# A helical minibinder on a PPOX class F420-dependent oxidoreductase

The starting design was a 63-residue, three-helix minibinder set against a PPOX class F420-dependent oxidoreductase from an unclassified Chloroflexota bacterium.

Target sequence: MSDPLVQFDRQSFLNLETFKRSGQGVKTPVWFAQEGPTFYVRTGAESGKVKRVRNNGRARIVPSDAQGHPLGEWVEVTARLVEAEEAERANRMVTRKYGVMKMGFDLMNRLQGRSWATIRLDLPVEGGR

Starting binder: DEDEEEDNYEAQLQYLAFKAVEIFRARGRDDFVVFFNSKAPYLDLSEDDLEEFLQLVEDDYAQ

Computed backbone of the complex, before any changes:
């Protein structure tokens, strides 16, 4: 009966693992918004995680504390970049979740000239586990 | 490497934003400022960043 989605309820952070061409994983704590089995992460367009996702959509997620320490079990996901209306909707979802925290984060990044990308993470739809 | 450094910088900035607001809500403006300034040198953040972020948080709290 293990529902891999339940552990993400009311969580503020994910630790997101994305993979280099070598196969080596890189773990980064991220904010996220969730819609069923879909998760959205807004991150810098020039970040390592975006470059890795462009190359390889394999990823793993786990709920975590603000420093990335796992609070549950890692789950395999598929990652891809999204744009336009889906990215704008994802940004609104993240903004709604984090409020002034995200406003401050965006402010500090905007003052430094950074631009954004949006990663969509999909848990496998129920099937032959 | 440079890609991991970029990820780490963003994660630290994200942590600062999250924790600073928590600190403001729990302990107020002075503790917010102390915390922000403890992290700012490592993130190349300026006094302008502090003042603008603090203003956002104060405005939000007054709602």
């Amino acid at each position: 009966m293990s529902d891999p989605l339940v552990q993400f309820d009311r969580q503020s952070f994910l630790n997101l693992e994305t993979f280099k061409r070598s196969g080596q994983g890189v773990k980064t704590p991220v904010w996220f918004a969730q819609e069923g089995p879909t998760f959205y992460v807004r991150t810098g367009a020039e970040s390592g995680k975006v470059k890795r996702v462009r190359n390889n959509g394999r990823a793993r997620i786990v709920p975590s504390d603000a420093q990335g320490h796992p609070l549950g079990e890692w789950v395999e996901v598929t990652a891809r970049l999204v744009e336009a209306e889906e990215a704008e909707r994802a940004n609104r979802m993240v903004t709604r979740k984090y409020g002034v925290m995200k406003m401050g984060f965006d402010l500090m990044n905007r003052l430094q000239g950074r631009s954004w990308a949006t990663i969509r993470l999909d848990l496998p739809v129920e099937g032959g586990r | 490497d440079e890609d991991e450094e970029e990820d780490n910088y963003e994660a630290q900035l994200q942590y600062l934003a999250f924790k600073a607001v928590e600190i403001f809500r729990a302990r107020g403006r002075d503790d917010f400022v102390v915390f922000f300034n403890s992290k700012a040198p490592y993130l190349d953040l300026s006094e302008d960043d502090l003042e603008e972020f603090l203003q956002l948080v104060e405005d939000d709290y007054a709602q």

The binder's first helix supplied most of the interface. Its acidic beginning faced the target's Lys49, Lys51 and Arg52, and its middle lay against the target's Trp31 and Phe105. The other helices covered a largely nonpolar target helix running from Val100 to Met108. Every structure and binding outcome here came from prediction rather than experiment. Each step altered the best design so far, called the template, and edits are numbered on the binder.

## Along the first helix

The first step, p.Gln14His, came out ahead in the prediction and became the template. The glutamine had hydrogen-bonded to the target backbone at Pro29 and Trp31 while touching Phe13, Val30, Trp31 and Phe105. Histidine kept only the packing on Trp31 and Phe105. A flat ring may have suited these aromatic neighbours well enough to outweigh the lost bonds.

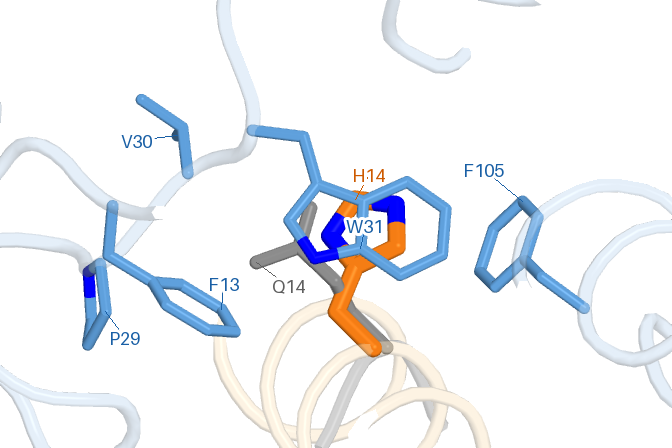
The p.Gln14His edit near Pro29, Trp31 and Phe105, with the old side chain gray, the new one orange and target residues blue. Here and below, any dashes link polar atoms that lie close in one sampled model; the text follows the consensus of the predictions, so the two can differ.

With p.Lys19Arg, the predicted effect was neutral, and the template stood. Neither side chain made lasting contact with the target, and the charge was unchanged.

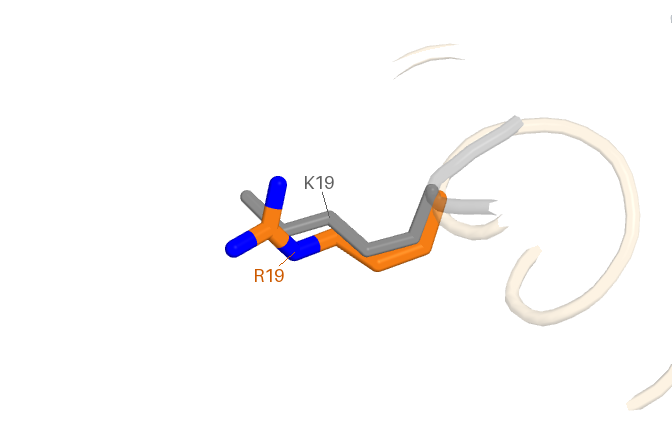
The p.Lys19Arg edit, with no target residue near enough to draw.

Pairing p.Asp3Trp with p.Leu56Met left predicted affinity about level, so neither was kept. Tryptophan gave up a salt bridge to target Lys51, lay against Ser47 and Lys51, and formed a backbone hydrogen bond with Gly48. Methionine added target Leu107 to the existing Met103 contact, while binder Asp1 lost its salt bridge to target Lys20. Gains and losses may have cancelled.

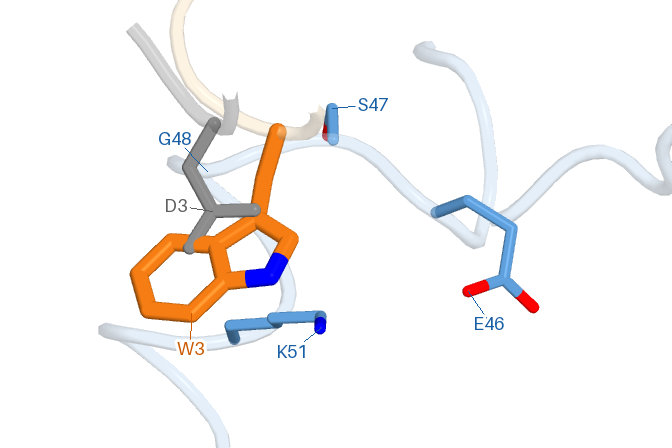
The p.Asp3Trp edit beside target Ser47, Gly48 and Lys51.

The edit p.Phe18Trp also drew level in the prediction and was set aside. The larger ring retained target Ser12, Phe13 and Met101 and reached Ala66, but binder Tyr15 slipped off target Gln67. The site apparently accepted either aromatic residue.

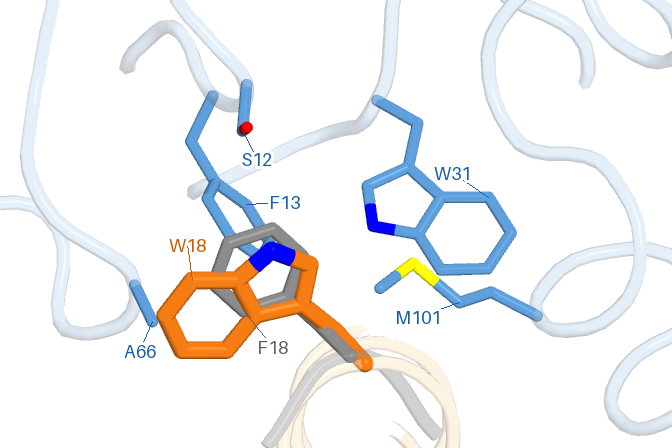
The p.Phe18Trp edit among target Ser12, Phe13, Ala66 and Met101.

Together, p.Asp3Pro and p.Tyr9Arg had a positive predicted effect, and both entered the template. Proline lost the salt bridge to target Lys51 but still touched that residue, and its backbone hydrogen-bonded to Gly48. Arginine grazed target Met108, Asn109 and Gln112, where tyrosine had held no stable contact in the template. Proline often suits the start of a helix and may have steadied this one, although the two contributions could not be separated.

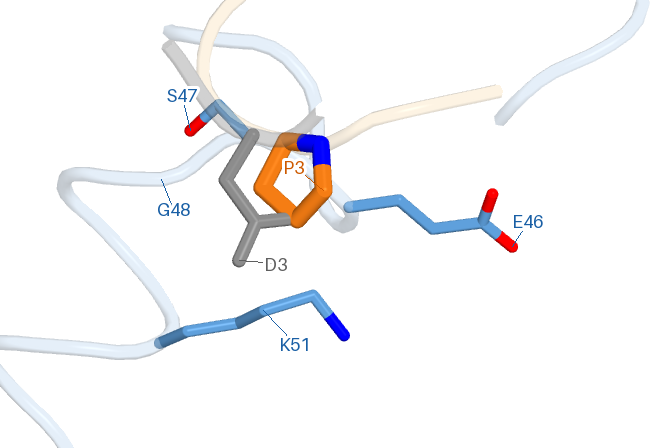
The p.Asp3Pro edit next to target Gly48 and Lys51.

## Around the target's Met108 and Trp31

The combination of p.Asp49Ala and p.Phe53Met was expected to reduce affinity sharply and was discarded. Alanine forfeited a salt bridge to target Arg110 and only brushed Leu107 and Leu111. Methionine stayed on target Gly104 but lost the phenyl ring's contact with Met108. A glycine leaves a flat patch on a helix that a ring can cover well, so either the lost ring or the lost charge could have been responsible.

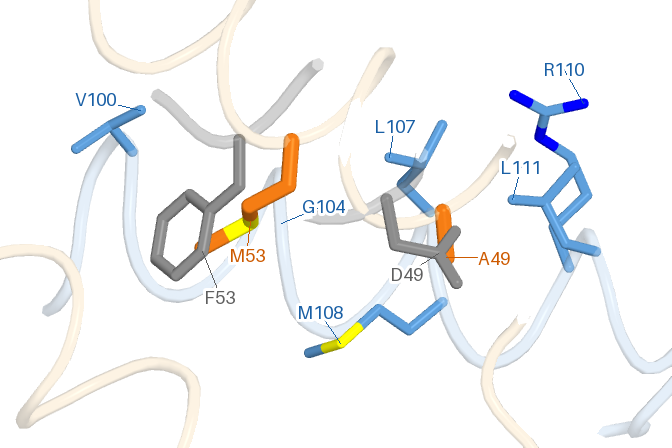
The p.Phe53Met and p.Asp49Ala edits facing target Gly104, Leu107, Met108 and Arg110.

For p.Phe36Trp, the prediction showed no real change, and phenylalanine stayed. Both rings rested on target Met108, and the extra bulk found no new partner.

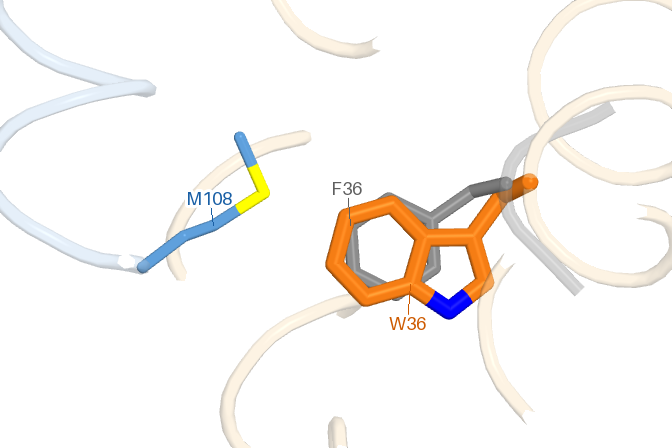
The p.Phe36Trp edit against target Met108.

Restoring two original residues through p.Arg9Tyr and p.His14Gln came out behind in the prediction. Tyrosine exchanged arginine's glancing contacts for packing on target Arg110. Glutamine kept target Trp31 and Phe105 and regained a hydrogen bond to the Trp31 backbone. The result agreed with the earlier preference for histidine, though tyrosine may have shared the cost. The template was retained.

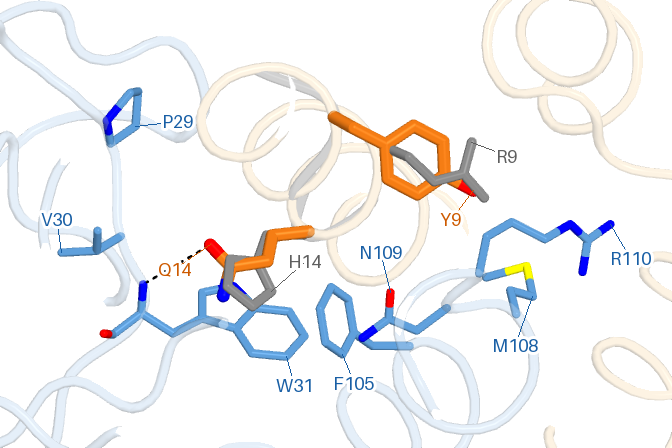
The p.His14Gln and p.Arg9Tyr edits near target Trp31, Phe105 and Arg110.

A step combining p.Glu2Ser and p.Ala17Met was expected to enhance affinity, and both edits were carried forward. Neither residue at position 2 engaged the target steadily. Alanine had touched target Trp31 and Phe105, and methionine also reached Met101, Gly104 and Met108. Nearby, binder Arg9 gained a hydrogen bond to target Asn109, while binder Leu16 left target Met108. Filling a nonpolar hollow with a flexible side chain was the likelier explanation, but methionine was never tested alone.

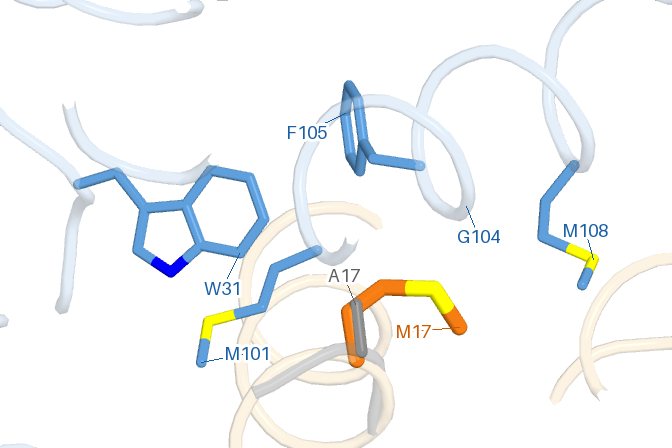
The p.Ala17Met edit amid target Trp31, Met101, Gly104, Phe105 and Met108.

The predicted effect of p.Phe18Lys was negative, and it was dropped. Lysine still lay along target Ser12, Phe13 and Met101 but lost Ala66, and binder Tyr15 and Phe36 each lost a target contact. A thin, charged chain was probably a poor substitute for a broad ring on this mostly nonpolar patch.

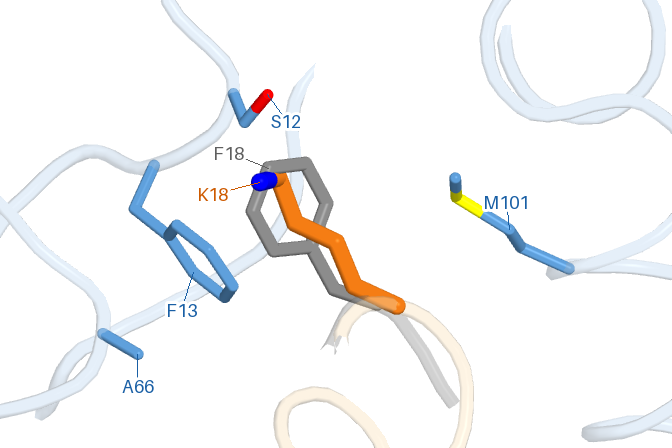
The p.Phe18Lys edit by target Ser12, Phe13, Ala66 and Met101.

## The basic patch and the helix faces

The pair p.Asp7Asn and p.Leu56Ile fell far behind in the prediction and was not adopted. Aspartate had formed salt bridges with target Lys49 and Arg52 and hydrogen bonds to the backbone of Gly48 and Lys49. Asparagine kept only Thr28 packing and a hydrogen bond to Lys49, and binder Pro3 lost its bond to target Gly48. Isoleucine retained target Met103 and added Val100. Removing the charge seemed the main cause, since backbone amides at a helix start welcome a carboxylate, but isoleucine could not be excluded.

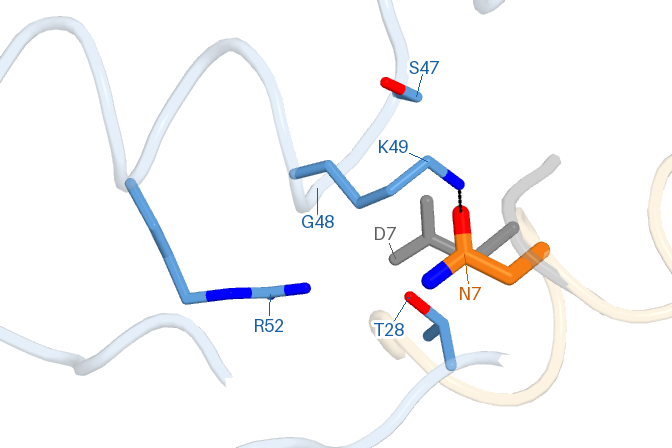
The p.Asp7Asn edit beside target Thr28, Gly48, Lys49 and Arg52.

When p.Arg9Lys accompanied p.His14Leu, affinity was expected to fall, and the template stayed. Lysine lost the hydrogen bond to target Asn109 while remaining near the like-charged Arg114. Leucine kept target Trp31 and Phe105 and added Val30, yet binder Glu52 lost its hold on target Leu107 and Arg110. Leucine may have fitted the aromatic site less well than histidine, though the paired edit left this uncertain.

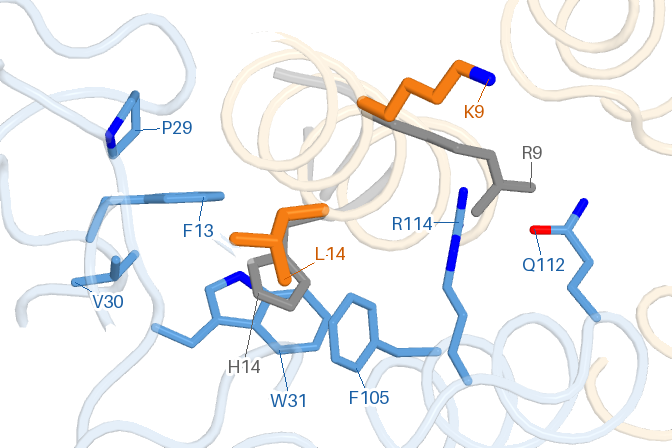
The p.His14Leu and p.Arg9Lys edits near target Val30, Trp31, Phe105 and Arg114.

On its own, p.Val57Asn had a strongly negative predicted effect and was rejected. Valine had only skimmed target Val100, and asparagine had no consistent partner, so the contacts did not explain a loss this large. A polar residue with little helical preference may have disturbed the binder's own fold.

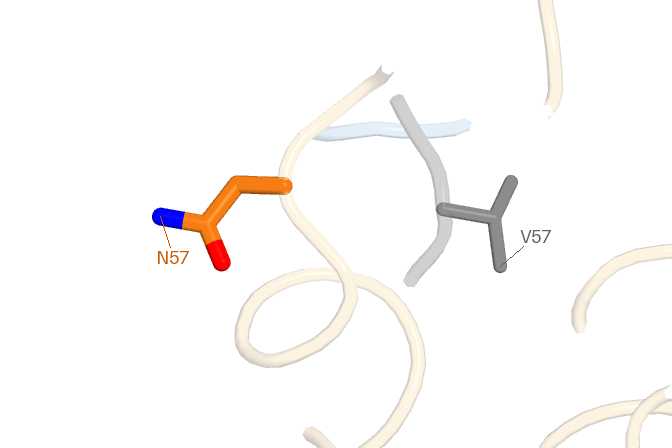
The p.Val57Asn edit, with the old binder overlaid on the new pose and no target residue within drawing range.

The edit p.Arg9Leu made little predicted difference, and arginine remained. Leucine gave up the hydrogen bond to target Asn109, escaped the like charge of Arg114 and leaned on Arg110, while several surrounding contacts shifted. Arginine therefore appeared replaceable here.

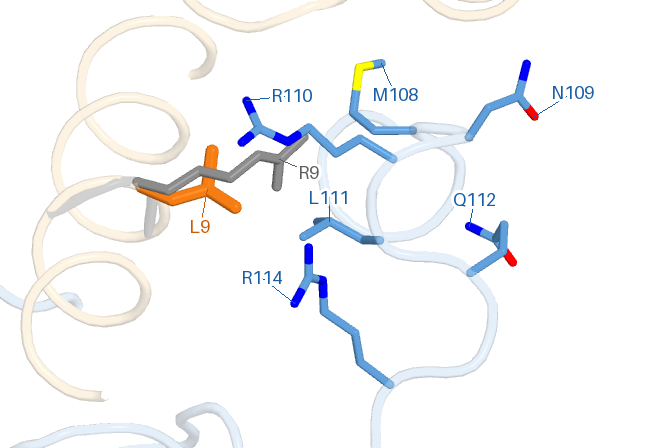
The p.Arg9Leu edit near target Asn109, Arg110 and Arg114.

Combining p.Arg9Glu with p.Phe18His came out behind in the prediction, and neither was retained. Glutamate lost the bond to target Asn109 but turned the like-charge encounter with Arg114 into a salt bridge. Histidine kept target Phe13 and Met101, left Ser12 and Ala66, touched Tyr98 and hydrogen-bonded to Trp31. The new polar contacts did not yield a net gain, perhaps because position 18 needed a larger, less polar ring.

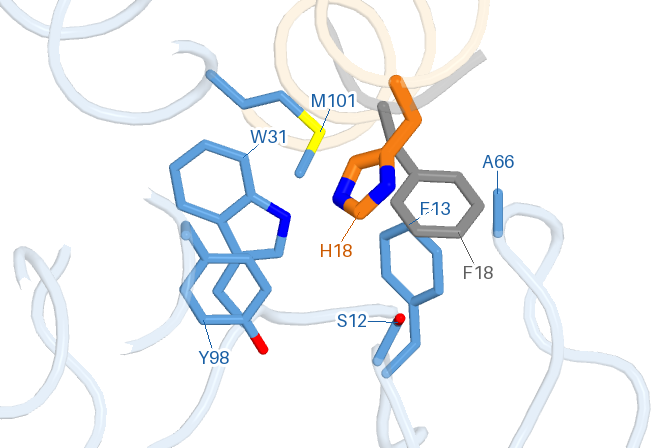
The p.Phe18His edit among target Phe13, Trp31, Tyr98 and Met101.

## Acidic side chains across the interface

With p.Glu4Lys and p.Glu6Gln, the prediction was essentially unchanged, as was the template. Position 4 lost only faint contacts with target Lys20 and Arg52. Glutamine at position 6 traded a salt bridge to target Arg114 for packing on Glu46 and Arg114 and a hydrogen bond to the Ser47 backbone. These peripheral charges seemed dispensable.

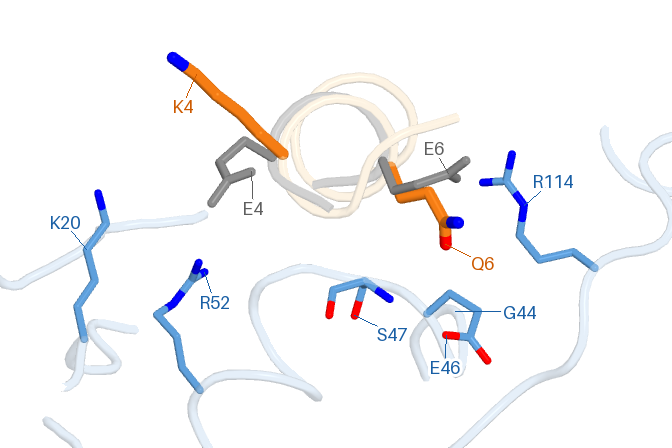
The p.Glu6Gln and p.Glu4Lys edits near target Lys20, Ser47, Arg52 and Arg114.

The edit p.Glu10Gln was expected to reduce affinity and was not kept. Glutamine preserved the hydrogen bond to the target's Gly44 backbone and the packing on Phe105, and gained a bond to Asn109. However, it lost the Lys49 salt bridge and the Thr43 hydrogen bond. Because the two side chains are nearly alike in shape, the result pointed to the charge.

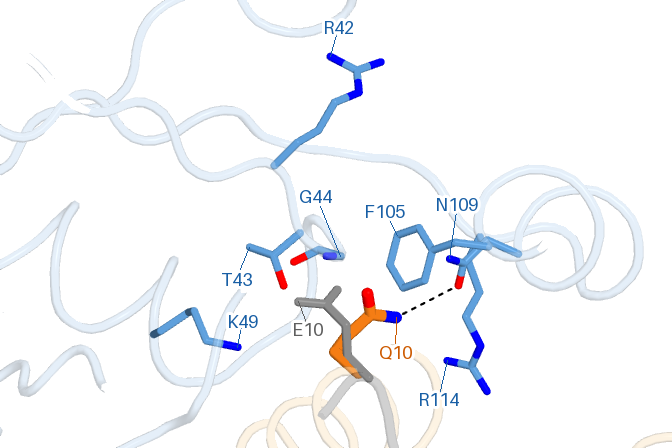
The p.Glu10Gln edit beside target Thr43, Gly44, Lys49 and Asn109.

For p.Glu52Leu, the predicted effect was negligible, and the template held. Leucine stayed against target Leu107 but could not pair with Arg110. Binder Asp49 took up that salt bridge, which may have offset the loss.

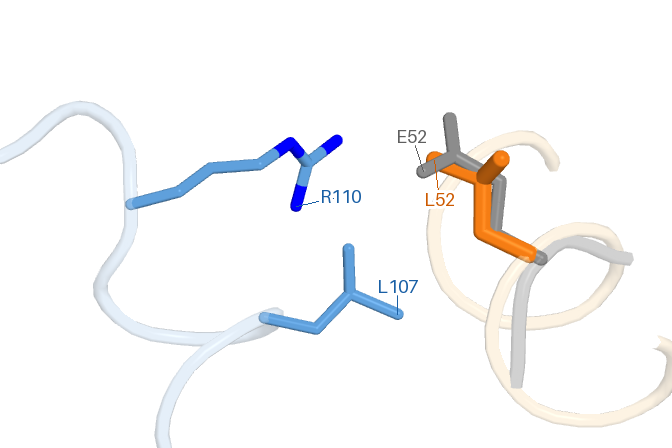
The p.Glu52Leu edit against target Leu107 and Arg110.

## The whole interface

The best design carried p.Glu2Ser, p.Asp3Pro, p.Tyr9Arg, p.Gln14His and p.Ala17Met. It came out far ahead of the starting design in the prediction, with a confidently modelled interface.

Final binder: DSPEEEDNREAQLHYLMFKAVEIFRARGRDDFVVFFNSKAPYLDLSEDDLEEFLQLVEDDYAQ

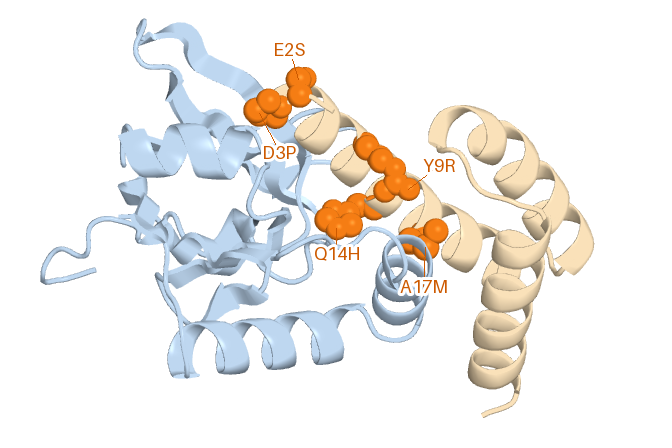
The final complex, with the target pale blue, the binder pale orange and side chains that differ from the start as orange spheres.

The predictions favored a binder that answered both a basic patch and a nonpolar surface. Carboxylates at binder positions 7 and 10 met target Lys49, Arg52 and nearby backbone groups. Neutral amides there fared worse, with the cleaner evidence at position 10.

On the nonpolar surface, the predictions favored histidine at binder position 14 against target Trp31 and Phe105, and a large aromatic ring at 18 over target Phe13 and Met101. Methionine at 17 and proline at 3 belonged to favored pairs of edits. Binder Phe53, covering target Gly104 and Met108, and Asp49, near target Arg110, were best left in place, although they were only changed together. Binder positions 4, 6, 9, 19, 36 and 52 tolerated at least some substitution.

The changes to avoid, by these predictions, were neutralizing the central acids, putting lysine or probably histidine at position 18, and replacing the binder's Val57 with asparagine, despite its slight contact with the target.